Designing a minibinder against a Flavobacterium nucleotidyltransferase domain-containing protein

Target sequence: MYTIKKLHTHIQNFLSELEVNNFVISRVVLFGSYAKGGVHENSDIDLAIWLKNYTDQQQDFLSKISAKFYPINAKFYDANETEEEDPFVGIIEQTGKELPIENIKKTTLWT

Starting binder: PRMPPEQAREIVRALLEAAREDPIEAWRVYDRYWKELGREYREDLKEIWRGVMRYWERRYRRREEREERQ

Computed backbone of the complex, before any changes:
Amino acid sequence: MYTIKKLHTHIQNFLSELEVNNFVISRVVLFGSYAKGGVHENSDIDLAIWLKNYTDQQQDFLSKISAKFYPINAKFYDANETEEEDPFVGIIEQTGKELPIENIKKTTLWT
Amino acid sequence: PRMPPEQAREIVRALLEAAREDPIEAWRVYDRYWKELGREYREDLKEIWRGVMRYWERRYRRREEREERQ
């Protein structure tokens, strides 16, 4: 179970790792129990992440990066897709909380 | 190679059962299969996910239309 400070730090570290691997992050939404309540000891940190340079062929690589940041469970979307036909996006948007991306850049100045 | 039909049916069943309770649980089941299956089945698994989510949307879209009429 993550405190708010630990949660944000862990998410920031994950998003920074994506940028180090040359992914361009457009949007991040925290969803699931950390956004809607009902957090328990083993709850995942559910993130939806839109990438400007997304391709389906990168899903395995993205999964390997995500595995380093247990218990983050990330779903990736193409930021350039103009059709919002995945019904799961609607669920994410209705239950989730948008995270400000600019905080990631502030942490890179720290180190 | 294509996923054997019995294996595909089993995954569809598992995803639909999870989605009945919570579509987020269906996504967690999908992610587990994605990590456990060989790379040769990844395209089949993606097709299964899309089909399950389209079925789920039609089921819930009909409910929303009924609720709007009330």
């Amino acid at each position: 179970m993550y405190t708010i400070k630990k949660l944000h730090t862990h998410i920031q570290n994950f998003l920074s790792e994506l940028e180090v691997n040359n992914f361009v992050i457009s949007r991040v939404v925290l969803f699931g129990s950390y956004a809607k309540g009902g957090v328990h000891e083993n709850s995942d940190i559910d993130l939806a992440i839109w990438l400007k340079n997304y391709t389906d062929q990168q899903q395995d690589f993205l999964s390997k990066i995500s595995a380093k940041f247990y218990p983050i469970n990330a779903k990736f979307y193409d930021a350039n897709e103009t059709e919002e036909e995945d019904p799961f996006v609607g669920i994410i948007e209705q239950t989730g909380k948008e995270l400000p991306i600019e905080n990631i850049k502030k942490t890179t100045l720290w180190t | 190679p294509r996923m054997p039909p019995e294996q595909a049916r089993e995954i569809v069943r598992a995803l639909l059962e999870a989605a009945r309770e919570d579509p987020i649980e269906a996504w967690r089941v999908y992610d587990r299969y994605w990590k456990e299956l060989g790379r040769e089945y990844r395209e089949d698994l993606k097709e299964i996910w899309r089909g399950v989510m389209r079925y789920w949307e039609r089921r819930y879209r009909r409910r929303e239309e009924r609720e709007e009429r009330q």

All structures here are computed, and every verdict on binding is a prediction from the modeled interface, not a measurement.

What does Asp22Ser+Arg28Gln do to the starting binder? The design ranks lower, so the start remains the baseline. Loop residue Asp22 forms a salt bridge with the target's Lys36, and Arg28, in helix 2, pairs with its Asp44 and Asp46. The variant cannot be placed reliably, plausibly because neutral side chains give up these attractions.

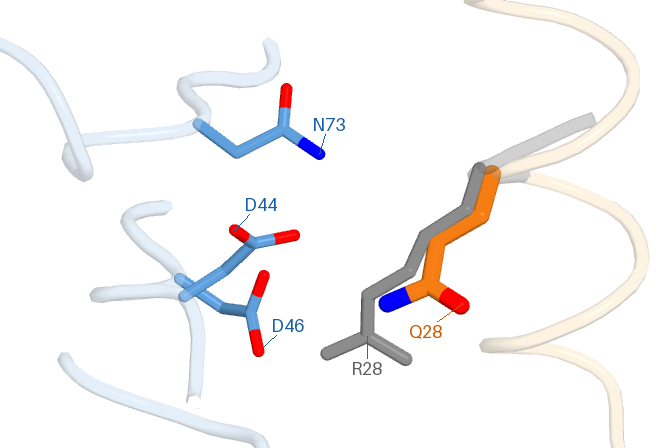
Arg28Gln, overlaid on the earlier pose near Asp44, Asp46 and Asn73, with the old side chain gray, the new one orange and target residues blue. The close-ups each come from a single predicted structure, whose polar contacts are dashed; some don't hold up in repeat predictions, and the text doesn't count them.

How about Gln7Leu+Arg28Lys? Predicted affinity rises, making this the baseline. Lys28 keeps the positive charge and the bridge to target Asp46, while the binder's Arg50 gains one to Glu81. Position 7, in helix 1, stays off the interface. Neither substitution can be credited alone.

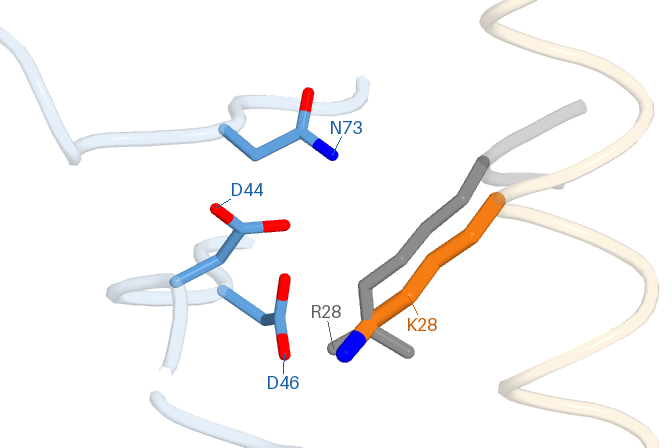
Arg28Lys beside target Asp44, Asp46 and Asn73.

Next, what comes of Ile24Tyr+Arg54Met? It scores far below the baseline, with no dependable pose. Ile24 in helix 2 rests against the target's Phe31 and Phe88, where tyrosine may be too bulky. In helix 3, methionine cannot supply Arg54's hydrogen bond to the backbone of target Glu85.

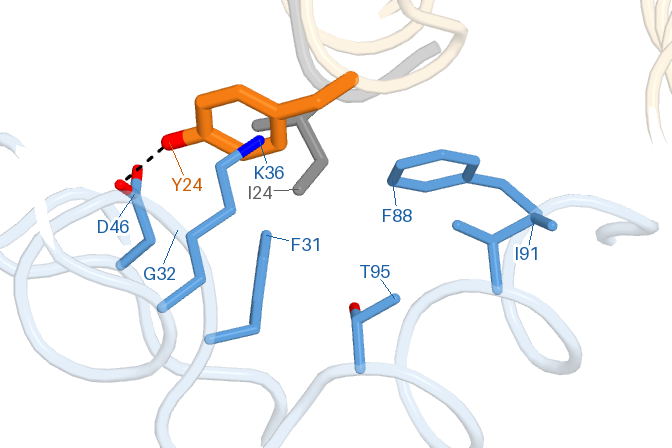
Ile24Tyr with target residues including Phe31 and Phe88.

And Arg42Gln by itself? The predicted effect is strongly negative, and the binder's placement becomes uncertain. Arg42, in helix 3, forms a salt bridge with target Asp60. Glutamine is polar but uncharged, suggesting that the charge matters here.

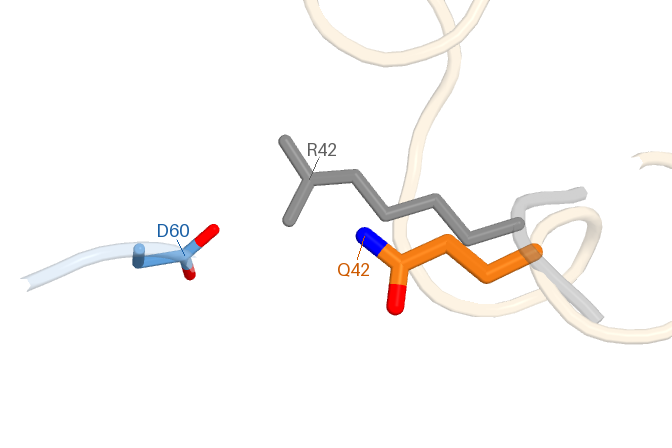
Arg42Gln and target Asp60.

What happens with Glu57Val? It outperforms the baseline in silico and replaces it. This helix 3 position shifts from the target's Pro87 to Ile91, and the binder's Arg50 gains contact with Asp86. Valine probably suits this nonpolar patch better than a carboxylate does.

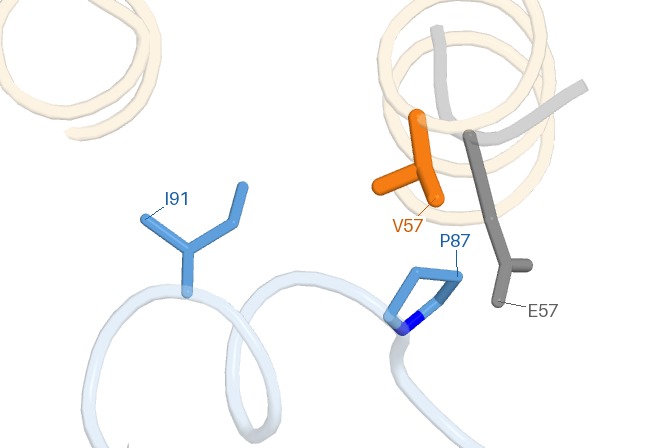
Glu57Val near target Pro87 and Ile91.

Where does Arg50His+Tyr60Leu land? It ranks about level, and the baseline stays. His50 still touches target Asp86 but loses arginine's salt bridge to Glu81 and backbone hydrogen bond to Glu85. Leu60 drops a glancing contact with target Gln94, and the binder's Val57 leaves Ile91. The contacts don't explain why these losses cost so little.

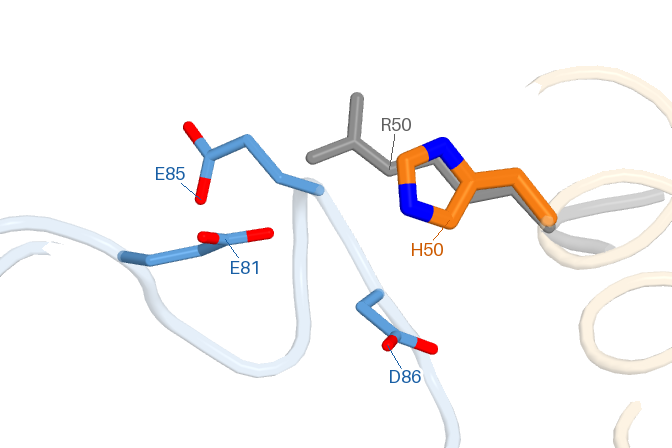
Arg50His with target Glu81, Glu85 and Asp86.

What about Trp49Arg+Tyr60Asp, both in helix 3? Predicted affinity falls sharply, and no convincing pose emerges. Trp49 lies against the target's Phe88 and hydrogen-bonds to Asp86, whereas Tyr60 only grazes Gln94. Losing the tryptophan ring is the likelier cause, though the new aspartate may contribute.

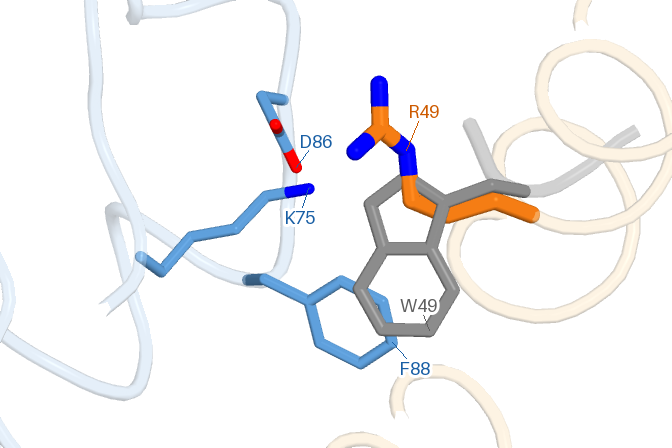
Trp49Arg beside target Lys75, Asp86 and Phe88.

How does Ile48Val+Val57Ile fare? It ranks lower. Both sit in helix 3: position 48 has no lasting target contact either way, and Ile57 meets target Ile91 just as valine does. The contacts leave the drop unexplained.

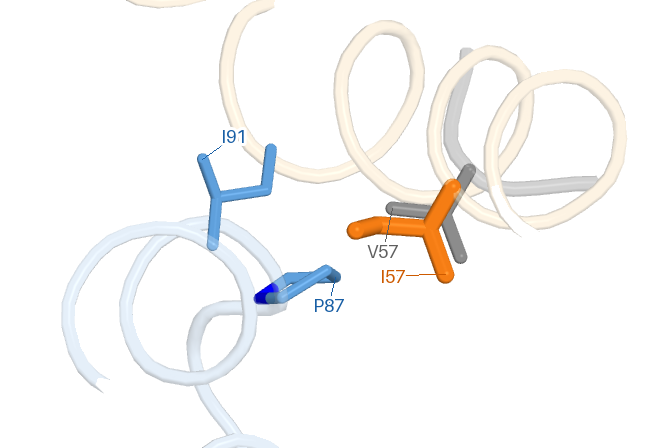
Val57Ile near target Pro87 and Ile91.

What is the effect of Asp22Pro+Ile24Thr? The design underperforms by a wide margin in silico. Position 22 only brushes target Lys36 before and after, while Thr24 keeps Phe31 but loses Phe88. New contacts from the binder's Lys28 to Asp44 and Arg42 to Asp56 don't compensate. A hydroxyl may fit poorly beside aromatic rings, or proline may distort the loop.

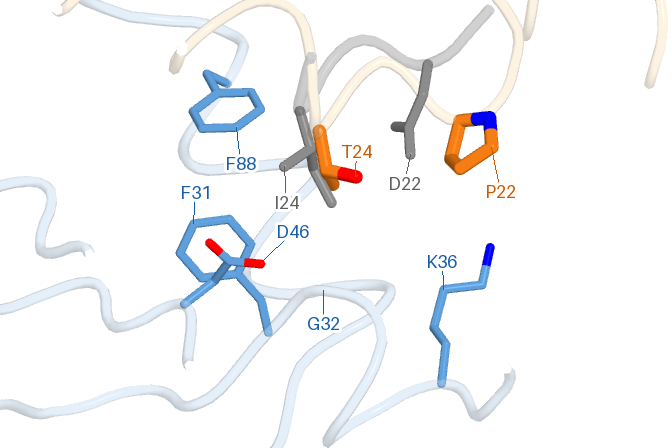
Asp22Pro and Ile24Thr with target residues including Phe31, Lys36 and Phe88.

And Ile24Val+Lys35Glu, both in helix 2? This scores below the baseline. Val24 holds target Phe31 but not Phe88, and Glu35 loses lysine's faint contact with Ser63. The binder's Arg42 also trades its Asp60 salt bridge for contact with Asp56. Added negative charge near this acidic stretch could be responsible.

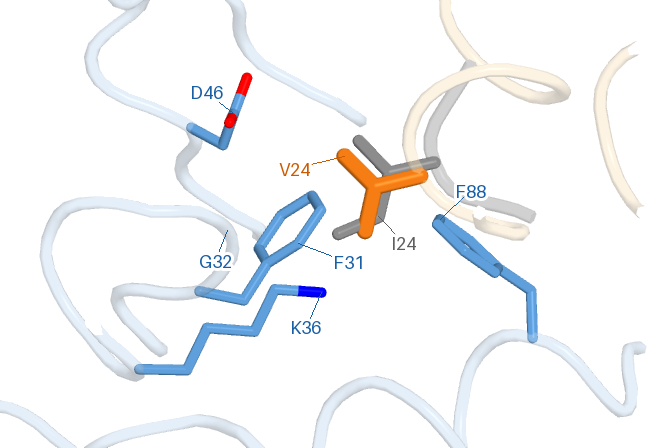
Ile24Val with target residues including Phe31 and Phe88.

What follows from Lys28Met+Arg50Gly? The predicted effect is heavily negative. Lys28, which in this baseline bridges target Asp44 and Asp46, becomes a methionine that merely skims Asp44 and Asn73. Gly50 abandons Glu81, Glu85 and Asp86, and the binder's Val57 loses Ile91. Two acidic patches lose their partners, and glycine may also loosen helix 3.

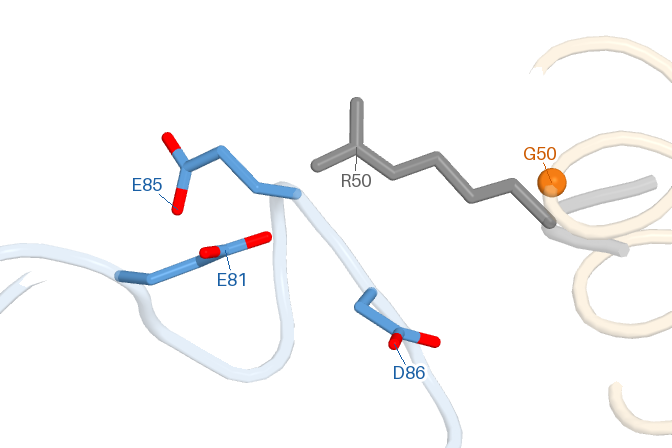
Arg50Gly with target Glu81, Glu85 and Asp86.

How does Trp56Tyr compare? Predicted affinity is essentially unchanged, so Trp56 stays. Either ring at this helix 3 position leans on target Ile91, and the smaller one appears sufficient.

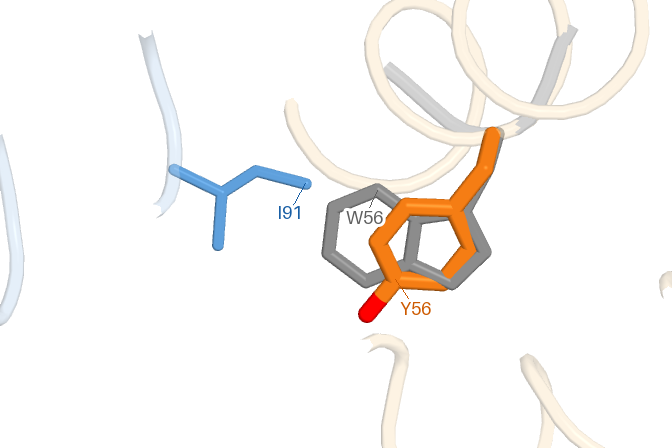
Trp56Tyr and target Ile91.

What does Ile24Val+Lys35Phe+Glu47Ala bring? It ranks higher and becomes the baseline. Phe35 lies against the target's Asp60 and Ser63, where lysine hardly reached Ser63. Val24 again touches only Phe31, and position 47 in helix 3 makes no stable contact. Since Val24 also appeared in a lower-ranked design, Phe35's added surface is a plausible explanation, though removing Glu47's charge may help.

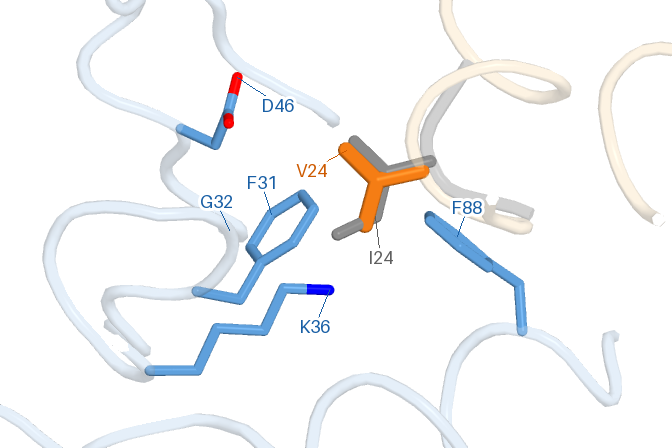
Ile24Val among target residues including Phe31 and Phe88.

What about Ala47Arg? The predicted effect is neutral, and alanine is kept. Neither side chain engages the target, so extra positive charge seems of little use without a partner.

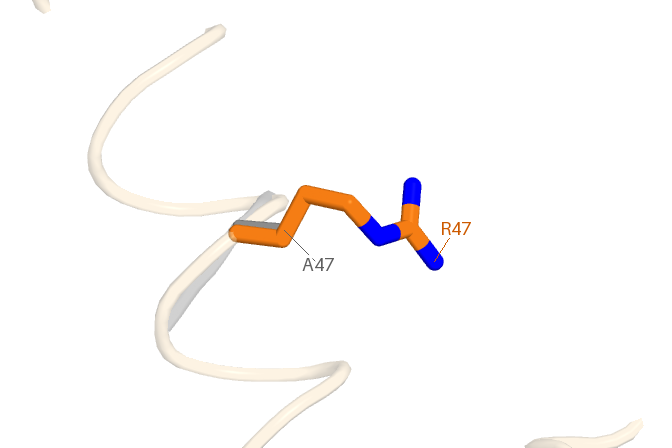
Ala47Arg, with no target residue near enough to draw.

How does Trp56Tyr+Tyr60Gln do? It scores above the baseline and is carried forward. Tyr56 preserves the contact with target Ile91, while position 60 now has no persistent contact with either side chain. Trp56Tyr alone was neutral in an earlier background, which points to Gln60 or the combination, but the contacts offer no mechanism.

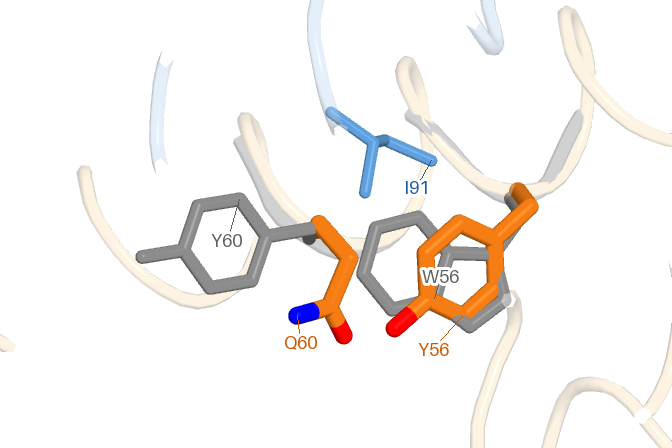
Trp56Tyr and Tyr60Gln with target Ile91.

What happens with Glu43Gly+Val52Ala in helix 3? The ranking hardly moves, and the baseline stands. Gly43 removes a negative charge close to target Asp56, and position 52 stays off the interface. Any relief from repulsion may be offset by glycine's poor helix propensity.

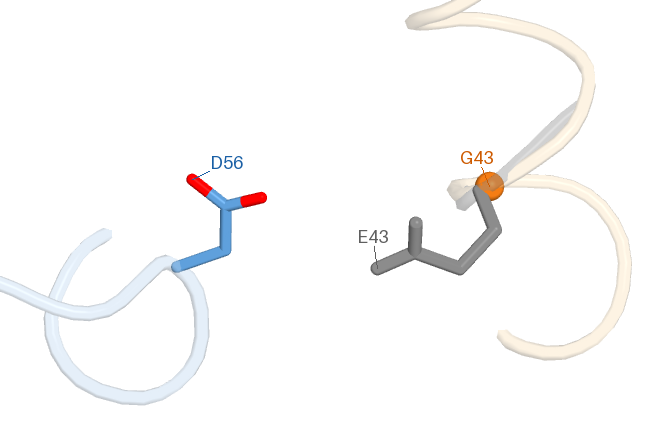
Glu43Gly near target Asp56.

And Lys28Glu+Arg50Asn+Tyr56Trp? It ranks far lower, without a trustworthy pose. Glu28 would bring negative charge to target Asp44 and Asp46, and the short, neutral Asn50 cannot form a salt bridge with Glu81. Given that both rings have served at position 56 and His50 was tolerated, the charge reversal is the leading suspect.

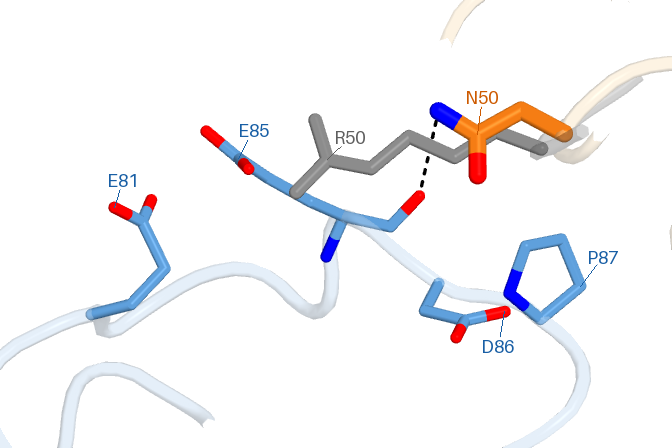
Arg50Asn with target Glu81, Glu85, Asp86 and Pro87.

What comes of Pro23Ala+Lys46Ala+Arg54His? Predicted affinity falls steeply. Ala23, in helix 2, keeps target Ile91 and adds Phe88, but Ala46 in helix 3 forfeits the salt bridge to Asp56. His54 retains Pro87 while losing arginine's backbone hydrogen bond, here to Glu84. The binder's Trp34 also shifts from Asp56 toward Ser63, and its Phe35 leaves Asp60. The lost polar anchors probably outweigh the new packing.

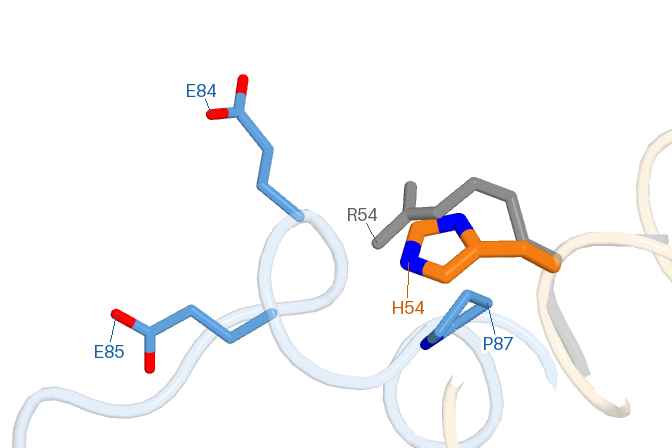
Arg54His with target Glu84, Glu85 and Pro87.

The best design overall is the one produced by Trp56Tyr+Tyr60Gln. It carries Gln7Leu+Ile24Val+Arg28Lys+Lys35Phe+Glu47Ala+Trp56Tyr+Glu57Val+Tyr60Gln, ranks far higher than the start and has a confidently predicted interface.

Final binder: PRMPPELAREIVRALLEAAREDPVEAWKVYDRYWFELGREYREDLKAIWRGVMRYYVRRQRRREEREERQ

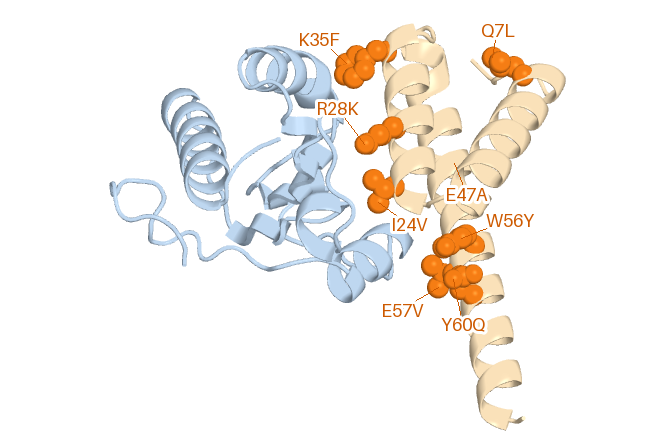
The final complex, with the target pale blue, the binder pale orange and side chains that differ from the start as orange spheres.

The predictions favor a binder whose helices 2 and 3 meet the target's acidic residues with positive charge: Lys28 for Asp44 and Asp46, Arg42 for Asp60, and Lys46 for Asp56. Of these, only Arg42 has its charge removed in isolation. Binder Arg50 and Arg54 engage the target's loop from Glu81 to Glu85, although histidine appears acceptable at 50, and binder Asp22 pairs with Lys36.

Nonpolar packing supplies the rest. Binder Trp27, never varied, spans target Phe31, Phe88 and the neighboring strands, while Trp49 and Met53 cover Phe88. The models favor a compact hydrophobic side chain at binder position 24 for Phe31, aromatics at 34 and 35 along the helix from Asp56 to Ser63, and Pro23, an aromatic at 56 and valine at 57 around Ile91. They argue against stripping or reversing the anchoring charges, putting acid at 35 or 57, placing a bulky or polar residue at 24, or giving up Trp49, bearing in mind that most of these changes come paired with others.